Substitutions in a minibinder against glutamate racemase

The target is glutamate racemase from Pseudomonadota.

Target sequence: MAKAHRHRRVQRHWRQRRLNVNAPIGVFDSGIGGLSVLRALQKALPHERFVYLADSAHAPYGEKTEAFVTQRTLTIALHLRAQHHIKALVVACNTATAAAIHALRALHPQLPLVGVEPALKPALALSRTGHIGVIATRGTVGSDKFARLLASLQAEAHFVVQACNGLALAIEQSTLPDQARAAQDQISHLLQTYTQAMGRFGTGPGDIDTLVLGCTHYVFVEDELRQLLGPDVQLLSTGEAVARQTQRLLAAADLLNTQAPHETAQPMRLLTTGDLQGLQAAAQRWLGLPPELCEAAPATLQA

Starting binder sequence: MREYNIKILAPPPDDDDDDDERDYNLRILMFEDVIVAYLVNEDGRATEIEPDDEDRAEIRELAREDDE

Folding the sequences together gives this model.
């Protein structure tokens, strides 16, 4: 494609778009896993409005190609900017962050942008045995961003990394009424299989005493992990850290809302490219949100 | 999603003075009917514009001409 090397005179007087302190924060995930991050954001930032988008027609991203995930992420970010006028974007998907965060920053240089990363560095502070488990999607484990993060920390602890193929998909399927029982059985099977493959969990010498939940979906199976691994193994996710970073970036940009939302303002909208009933069920089950806050995303995003 | 980069002469955003034209790289991000556009000045500073319907039509025309 030839770049324009001749100047065109434009006689229209264009207006600058300014980020509005009362505009919503966009929150994006491949599916329902990002609801765990949304919950942490709502708790930490009670005066903010949110637009959540689940790309559930294409979930989970952890089993898609990097090129596909990048393209979906860039397209969804553009939609949230143009149609929902977001003042900040939280990419609440580890796989999408790993694939696309640098491209997003390059394309949207003035938008406060927060991604999620596996909490490996915080896990160093918590582990007493120096043996830290990491569960993540195949896409995250195979990414350059994860490899560099792991390499920067490997001298400080022994990391046991397990790609949990199928787990995020089973969690997505567990919100669909006609698949919920089979999906729950698959979740239980996969958790047992993958944790057994990692080695011994516990607090003794050589035991894995800390497990990093490197996918936002895995927060929703935390109770089963606690039952499986015992009460002394630390489970670490990133939702609170993401919320603190979001607060810091909004404050630095003078975009942090300090006033309670107007009574008629809708504090939360949830969109899906996939099954609307699945999003409604997940939002009710894990956030206690009424189903009328959920709606279908535009058809242009479902292709 | 498509990205276009087009060199233009235009007044700065929010400036009604026709005689204050400056050199910009117009960066257009486009997907279906959705547009986000930036005026990138000589120093690399990007300013997002808020297009009305007529602005969107002009931006689409500039993108079509760049494709040709």
């Amino acid at each position: 494609m030839a770049k324009a090397h001749r100047h065109r005179r434009v006689q229209r007087h264009w207006r600058q778009r300014r980020l509005n302190v009362n505009a919503p924060i966009g929150v994006f995930d491949s599916g329902i896993g990002g609801l765990s991050v949304l919950r942490a954001l709502q708790k930490a930032l009670p005066h903010e409005r949110f637009v959540y988008l689940a790309d559930s027609a294409h979930a989970p991203y952890g089993e898609k190609t990097e090129a596909f995930v990048t393209q979906r992420t860039l397209t969804i970010a553009l939609h949230l900017r143009a149609q929902h006028h977001i003042k900040a974007l939280v990419v609440a998907c580890n796989t999408a962050t790993a694939a696309a965060i640098h491209a997003l920053r390059a394309l949207h240089p003035q938008l406060p942008l927060v991604g999620v990363e596996p909490a490996l560095k915080p896990a160093l502070a918590l582990s007493r045995t120096g043996h830290i488990g990491v569960i993540a999607t195949r896409g995250t484990v195979g990414s350059d961003k994860f490899a560099r993060l792991l390499a920067s920390l490997q001298a400080e602890a022994h990391f046991v990394v397990q790609a949990c193929n199928g787990l995020a998909l089973a969690i997505e399927q567990s919100t669909l009424p006609d698949q919920a029982r089979a999906a729950q059985d698959q979740i239980s099977h996969l958790l047992q299989t993958y944790t057994q493959a990692m080695g011994r969990f516990g607090t003794g010498p050589g035991d894995i005493d800390t497990l990093v939940l490197g996918c936002t979906h895995y927060v929703f199976v935390e109770d089963e992990l606690r039952q499986l691994l015992g009460p002394d193994v630390q489970l670490l996710s990133t939702g609170e850290a993401v919320a603190r970073q979001t607060q810091r970036l909004l404050a630095a940009a003078d975009l942090l809302n300090t006033q309670a939302p107007h009574e008629t303002a809708q504090p939360m909208r949830l969109l899906t490219t996939g099954d609307l009933q699945g999003l409604q069920a997940a939002a009710q089950r894990w956030l206690g949100l009424p189903p009328e806050l959920c709606e279908a995303a535009p058809a242009t995003l479902q292709a | 999603m498509r990205e276009y980069n087009i060199k233009i002469l235009a007044p700065p955003p929010d400036d009604d003075d026709d005689d204050d034209e400056r050199d910009y790289n117009l960066r257009i991000l486009m997907f279906e009917d959705v547009i986000v556009a930036y005026l990138v000045n000589e120093d690399g500073r990007a300013t997002e514009i808020e297009p009305d319907d007529e602005d969107r039509a002009e931006i689409r025309e500039l993108a079509r001409e760049d494709d040709e």

All structures and binding outcomes here are computed predictions, not measurements.

Trial 1 makes the substitution L9I in the binder's first strand, and the prediction is essentially no change from the starting design. Leucine lies against target H7 and R9, while isoleucine keeps H7 and loses R9. Both form backbone hydrogen bonds with target R8 and V10, which suggests that strand pairing matters more here than side-chain shape. The starting design remains the running best.

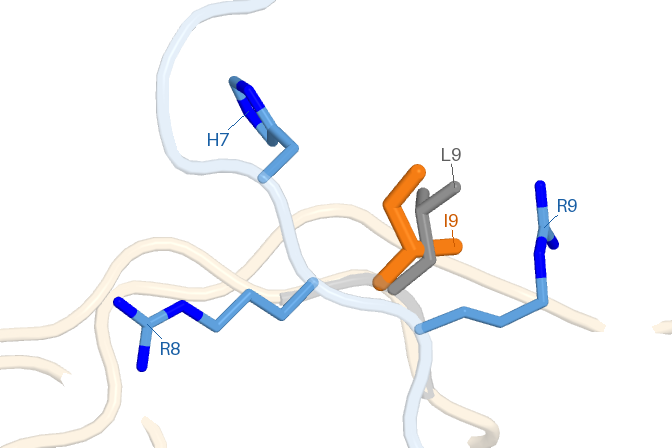
Binder L9I beside target H7, R8 and R9, with the old side chain gray, the new one orange and target residues blue. Here and below, any dashes link polar atoms that lie close in one sampled model; some don't hold up in repeat predictions, and the text doesn't count them.

Trial 2 tests D17Y in a binder loop, with no appreciable effect on affinity expected. Aspartate only grazes target H13, and tyrosine finds no lasting partner. An aromatic ring presumably adds little without a surface to rest on. D17 stays.

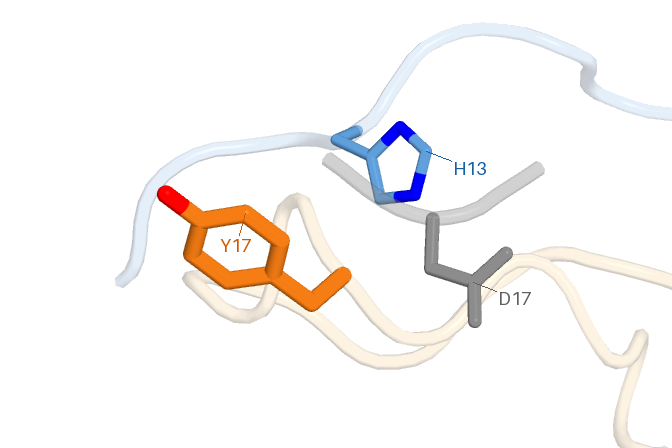
Binder D17Y with target H13.

Trial 3 introduces D14G, and the variant is predicted to bind about as strongly as the running best. Aspartate in this loop touches target R15 and Q16, hydrogen-bonds to the Q16 backbone and forms a salt bridge with R18. Glycine keeps only the backbone hydrogen bond to target W14, so the side-chain contacts appear dispensable in this design. With nothing gained, D14 stays.

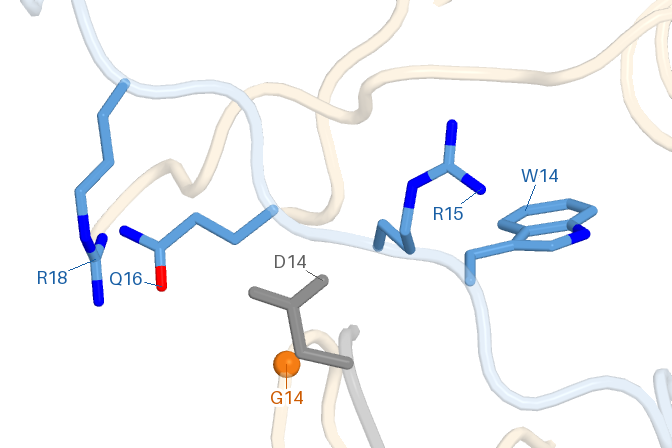
Binder D14G with target W14, R15, Q16 and R18.

In trial 4, the D15S variant is modelled to engage the target about as strongly as the running best does. This loop residue hydrogen-bonds to target H13 through its backbone, which serine can do just as aspartate does. The substitution is set aside.

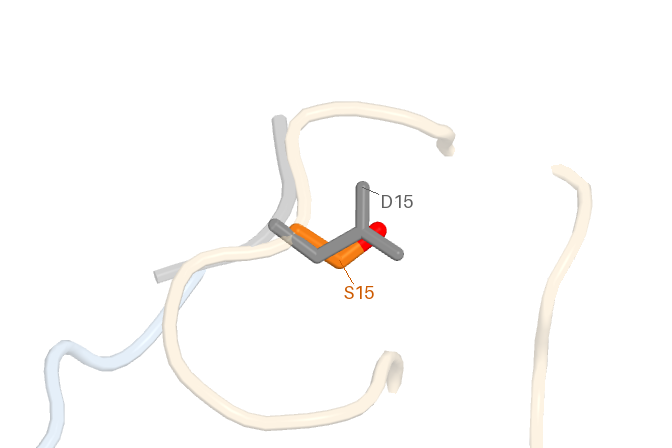
Close-up of binder D15S.

Trial 5 makes E50D, computed to be about level with the running best. Glutamate, in the loop after the binder's fourth strand, pairs its backbone with target R15 and leans against R17. The shorter aspartate keeps these interactions, adding packing against R15 and a salt bridge to R17. Exposed charge pairs compete with water, which may explain the lack of benefit. E50 stays.

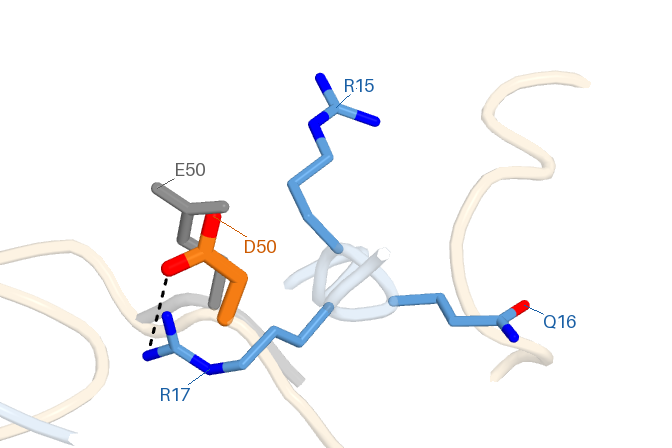
Binder E50D with target R15, Q16 and R17.

Trial 6 tests V34A in the binder's third strand, and the predicted effect on affinity is beneficial. Valine meets L78, A82 and Q83 on a target helix, whereas alanine reaches only L78. The contacts do not readily explain the gain, though a smaller side chain may let the strand settle more comfortably against the helix. Elsewhere, binder Y38 gains a hydrogen bond to the backbone of target L107. V34A is carried forward.

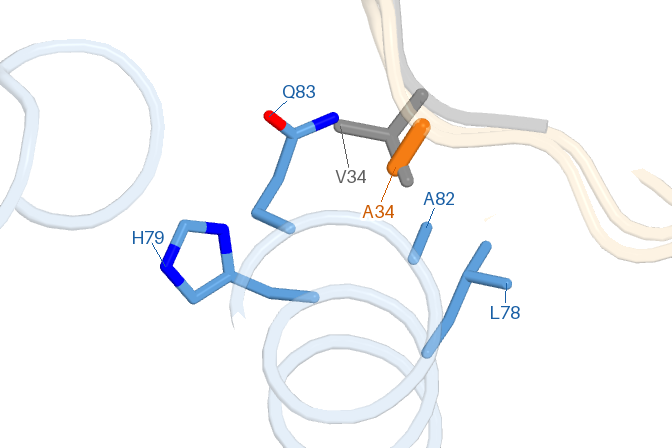
Binder V34A with target L78, H79, A82 and Q83.

Trial 7 introduces E21L, and the variant is expected to bind about as strongly as the running best. This binder loop position trades a salt bridge with target R9 for packing against the same residue. Arginine offers both a charged tip and a hydrocarbon stem, so one interaction may compensate for the other. E21 stays.

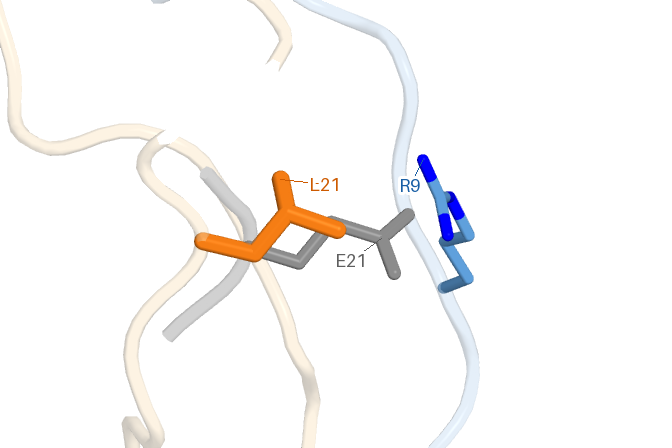
Binder E21L with target R9.

In trial 8, the variant combining L26A and L39Q is predicted to engage the target far less strongly than the running best does. These leucines, on the binder's second and third strands, both press against target W14. Alanine hardly reaches the ring, and polar glutamine has no stable target contact. The binder also shifts position, and its L9 loses backbone pairing with target R8. Disrupting the tryptophan's hydrophobic seat is a likely cause, although the substitutions cannot be judged separately. Neither is kept.

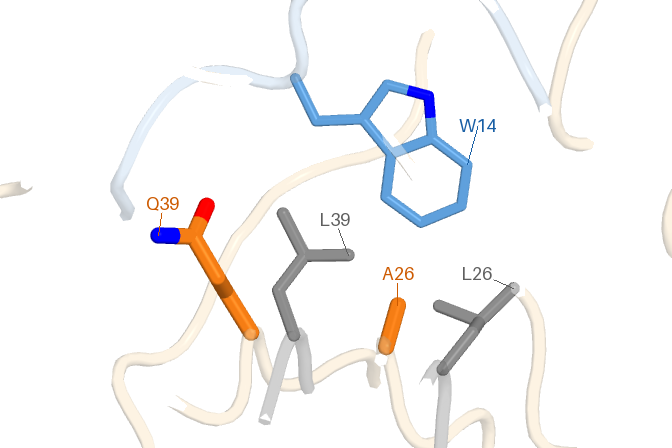
Binder L26A and L39Q with target W14.

Trial 9 makes E48Y in the binder's fourth strand, and the prediction is a large regression from the running best. Glutamate pairs its backbone with target R17 and forms salt bridges with R17 and R81, linking a target loop and helix. With tyrosine, the binder cannot be placed reliably, so its new contacts are unknown. A bulky, neutral ring plausibly cannot replace an acid between these arginines. E48 stays.

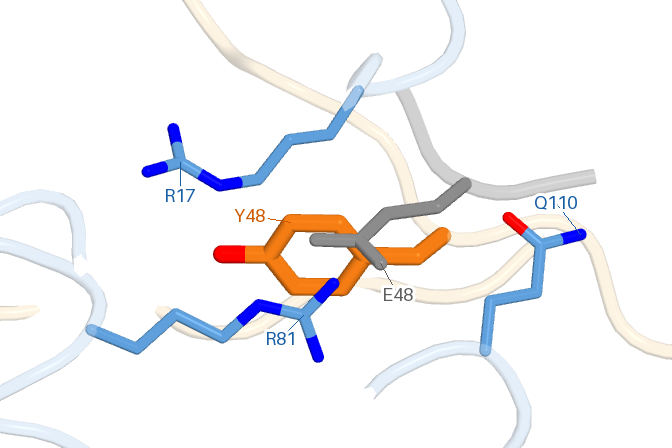
Binder E48Y with target R17, R81 and Q110.

Trial 10 tests F31H in the binder's second strand, with a beneficial effect on computed affinity. Phenylalanine rests against target T75, T300 and L301. Histidine keeps the T75 contact and exchanges the others for a hydrogen bond to the T300 backbone. A ring that can hydrogen-bond seems better suited to this partly polar patch. F31H joins V34A in the running best.

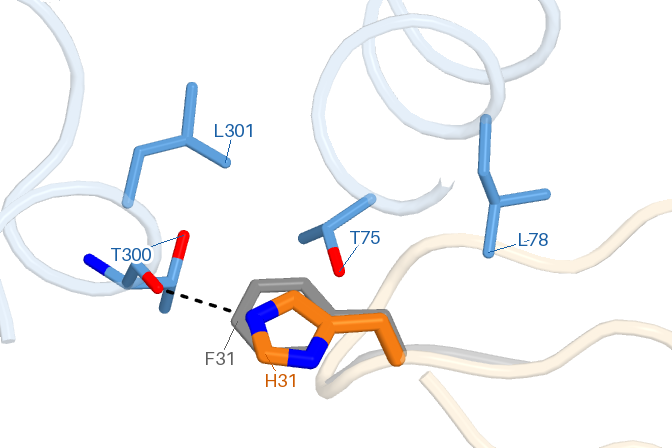
Binder F31H with target T75, L78, T300 and L301.

Trial 11 introduces L26I, and the variant is predicted to bind far less strongly. Isoleucine still touches target W14, as leucine does, so that contact alone does not explain the drop. Elsewhere, binder L9 loses its backbone hydrogen bond to target V10, and binder P11 parts from target Q11 and H13. Branching closer to the backbone may nudge the tryptophan and disturb the surrounding target loop. L26 stays.

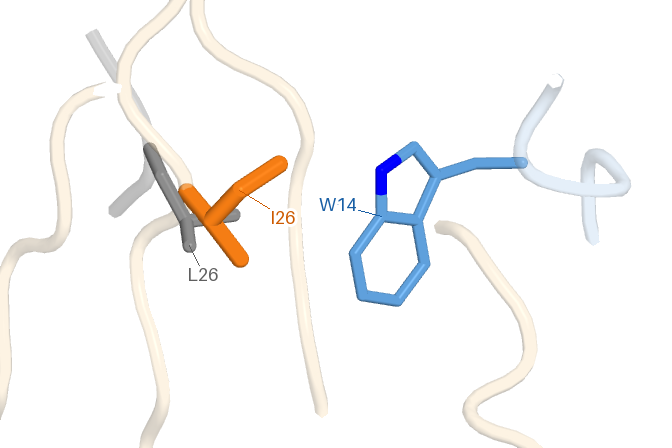
Binder L26I with target W14.

In trial 12, the E50L variant is modelled to engage the target about as strongly as the running best does. Leucine preserves the backbone bond to target R15 and the contact with R17, and adds packing against R15. Together with E50D, this suggests that position 50 does not need a negative charge. E50L is not adopted in this trial.

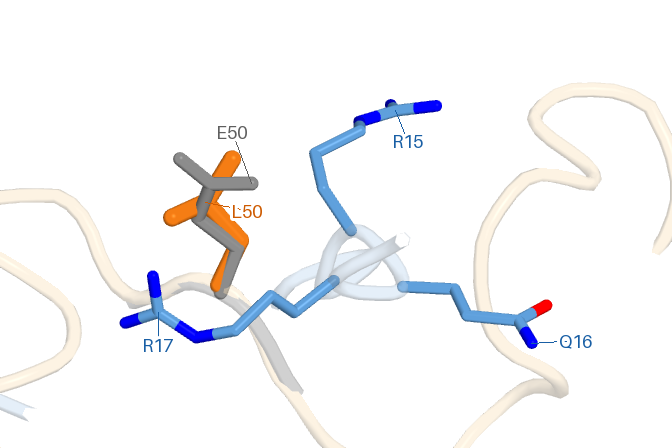
Binder E50L with target R15, Q16 and R17.

Trial 13 pairs P11I with Y38W, and the computed result is little change from the running best. The binder's loop proline lies against target Q11 and H13, while isoleucine only brushes R12 and H13. On the third strand, tyrosine hydrogen-bonds to the backbone of target L107 and touches P109, while tryptophan makes only glancing contacts. Gains elsewhere, such as binder I8 against target V10, may offset these losses. Neither substitution is kept.

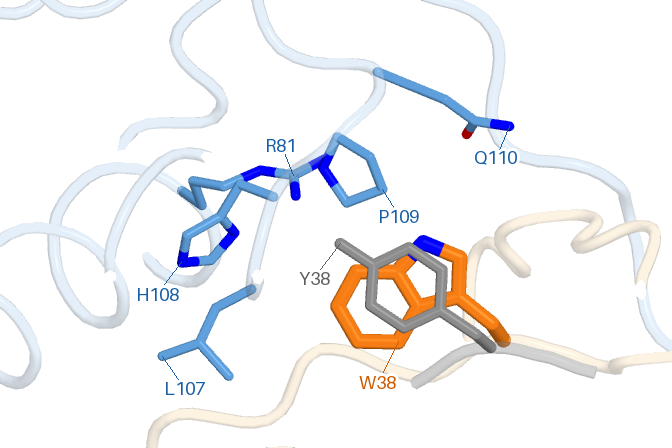
Binder Y38W with target R81, L107, H108, P109 and Q110.

Trial 14 combines L9I and E50L, and the expected effect on affinity is beneficial. Binder I9 retains backbone pairing with target R8 and V10 and touches H7 in place of R9. Binder L50 again adds packing against target R15, and binder K7 gains a backbone hydrogen bond to target R8. Each substitution is neutral alone, although L9I is tested singly only in the starting design. Together they may steady both ends of the target's long loop, but neither can take sole credit. Both are carried forward.

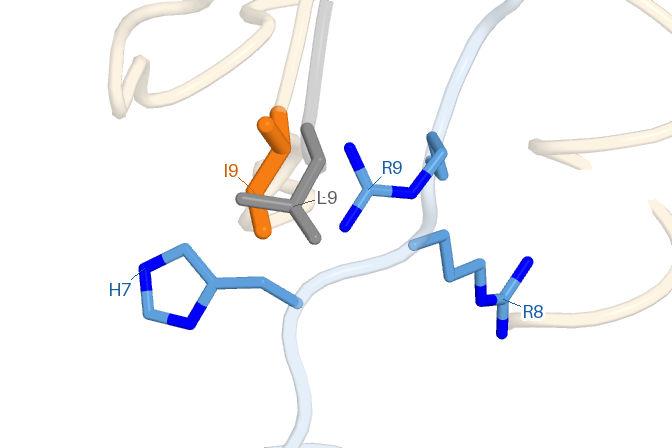
Binder L9I with target H7, R8 and R9.

Trial 15 introduces D14N and V36L, and the variant is predicted to bind less strongly. Asparagine keeps the loop's contacts with target W14, R15 and Q16 but loses the R18 salt bridge. On the third strand, leucine meets target L78, R81 and A82, as valine does. Since D14G loses the same bridge without penalty in an earlier design, crowding by leucine is a plausible cause, though no variant isolates it. Neither substitution is kept.

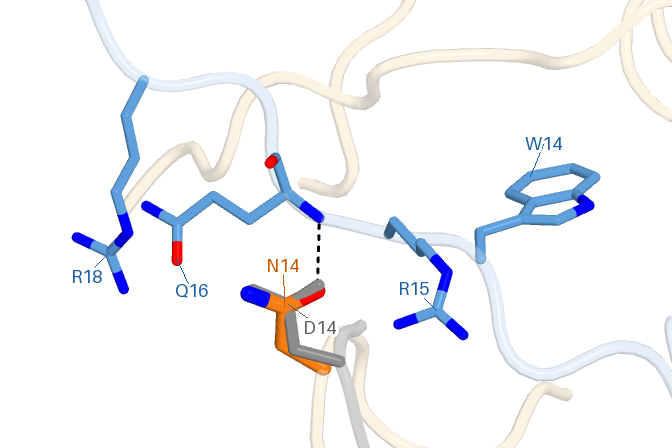
Binder D14N with target W14, R15, Q16 and R18.

The overall best design comes from trial 14 and carries L9I, F31H, V34A and E50L. It is predicted to bind far better than the starting design, and its interface is modelled with confidence.

Final binder sequence: MREYNIKIIAPPPDDDDDDDERDYNLRILMHEDAIVAYLVNEDGRATEILPDDEDRAEIRELAREDDE

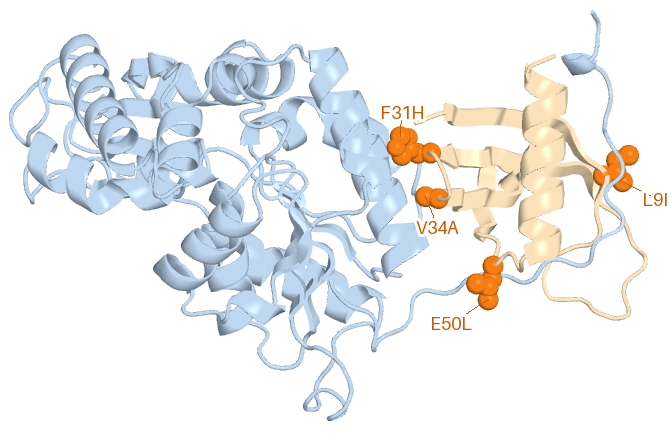
The whole final complex, with the target pale blue, the binder pale orange and side chains that differ from the start as orange spheres.

Against this target, the predictions favor a binder that follows the loop from H7 to R18 with backbone hydrogen bonds, here from binder positions 7, 9, 14, 48 and 50. Side chains at 9, 14 and 50 have some latitude, with isoleucine at 9 and leucine at 50 favored together. Target W14 appears to need a closely fitted hydrophobic seat that includes binder L26 and L39, and target R17 and R81 favor an acid at binder position 48. Against the target helix bearing T75 and L78, the preference is for a small side chain at binder position 34 and a polar ring at 31 that can also hydrogen-bond to target T300.

The predictions argue against reshaping the leucines around target W14, placing a neutral aromatic at binder position 48 and, less certainly, enlarging binder V36. They show little to gain from the substitutions tried at the binder's acidic loop positions 14, 15, 17 and 21.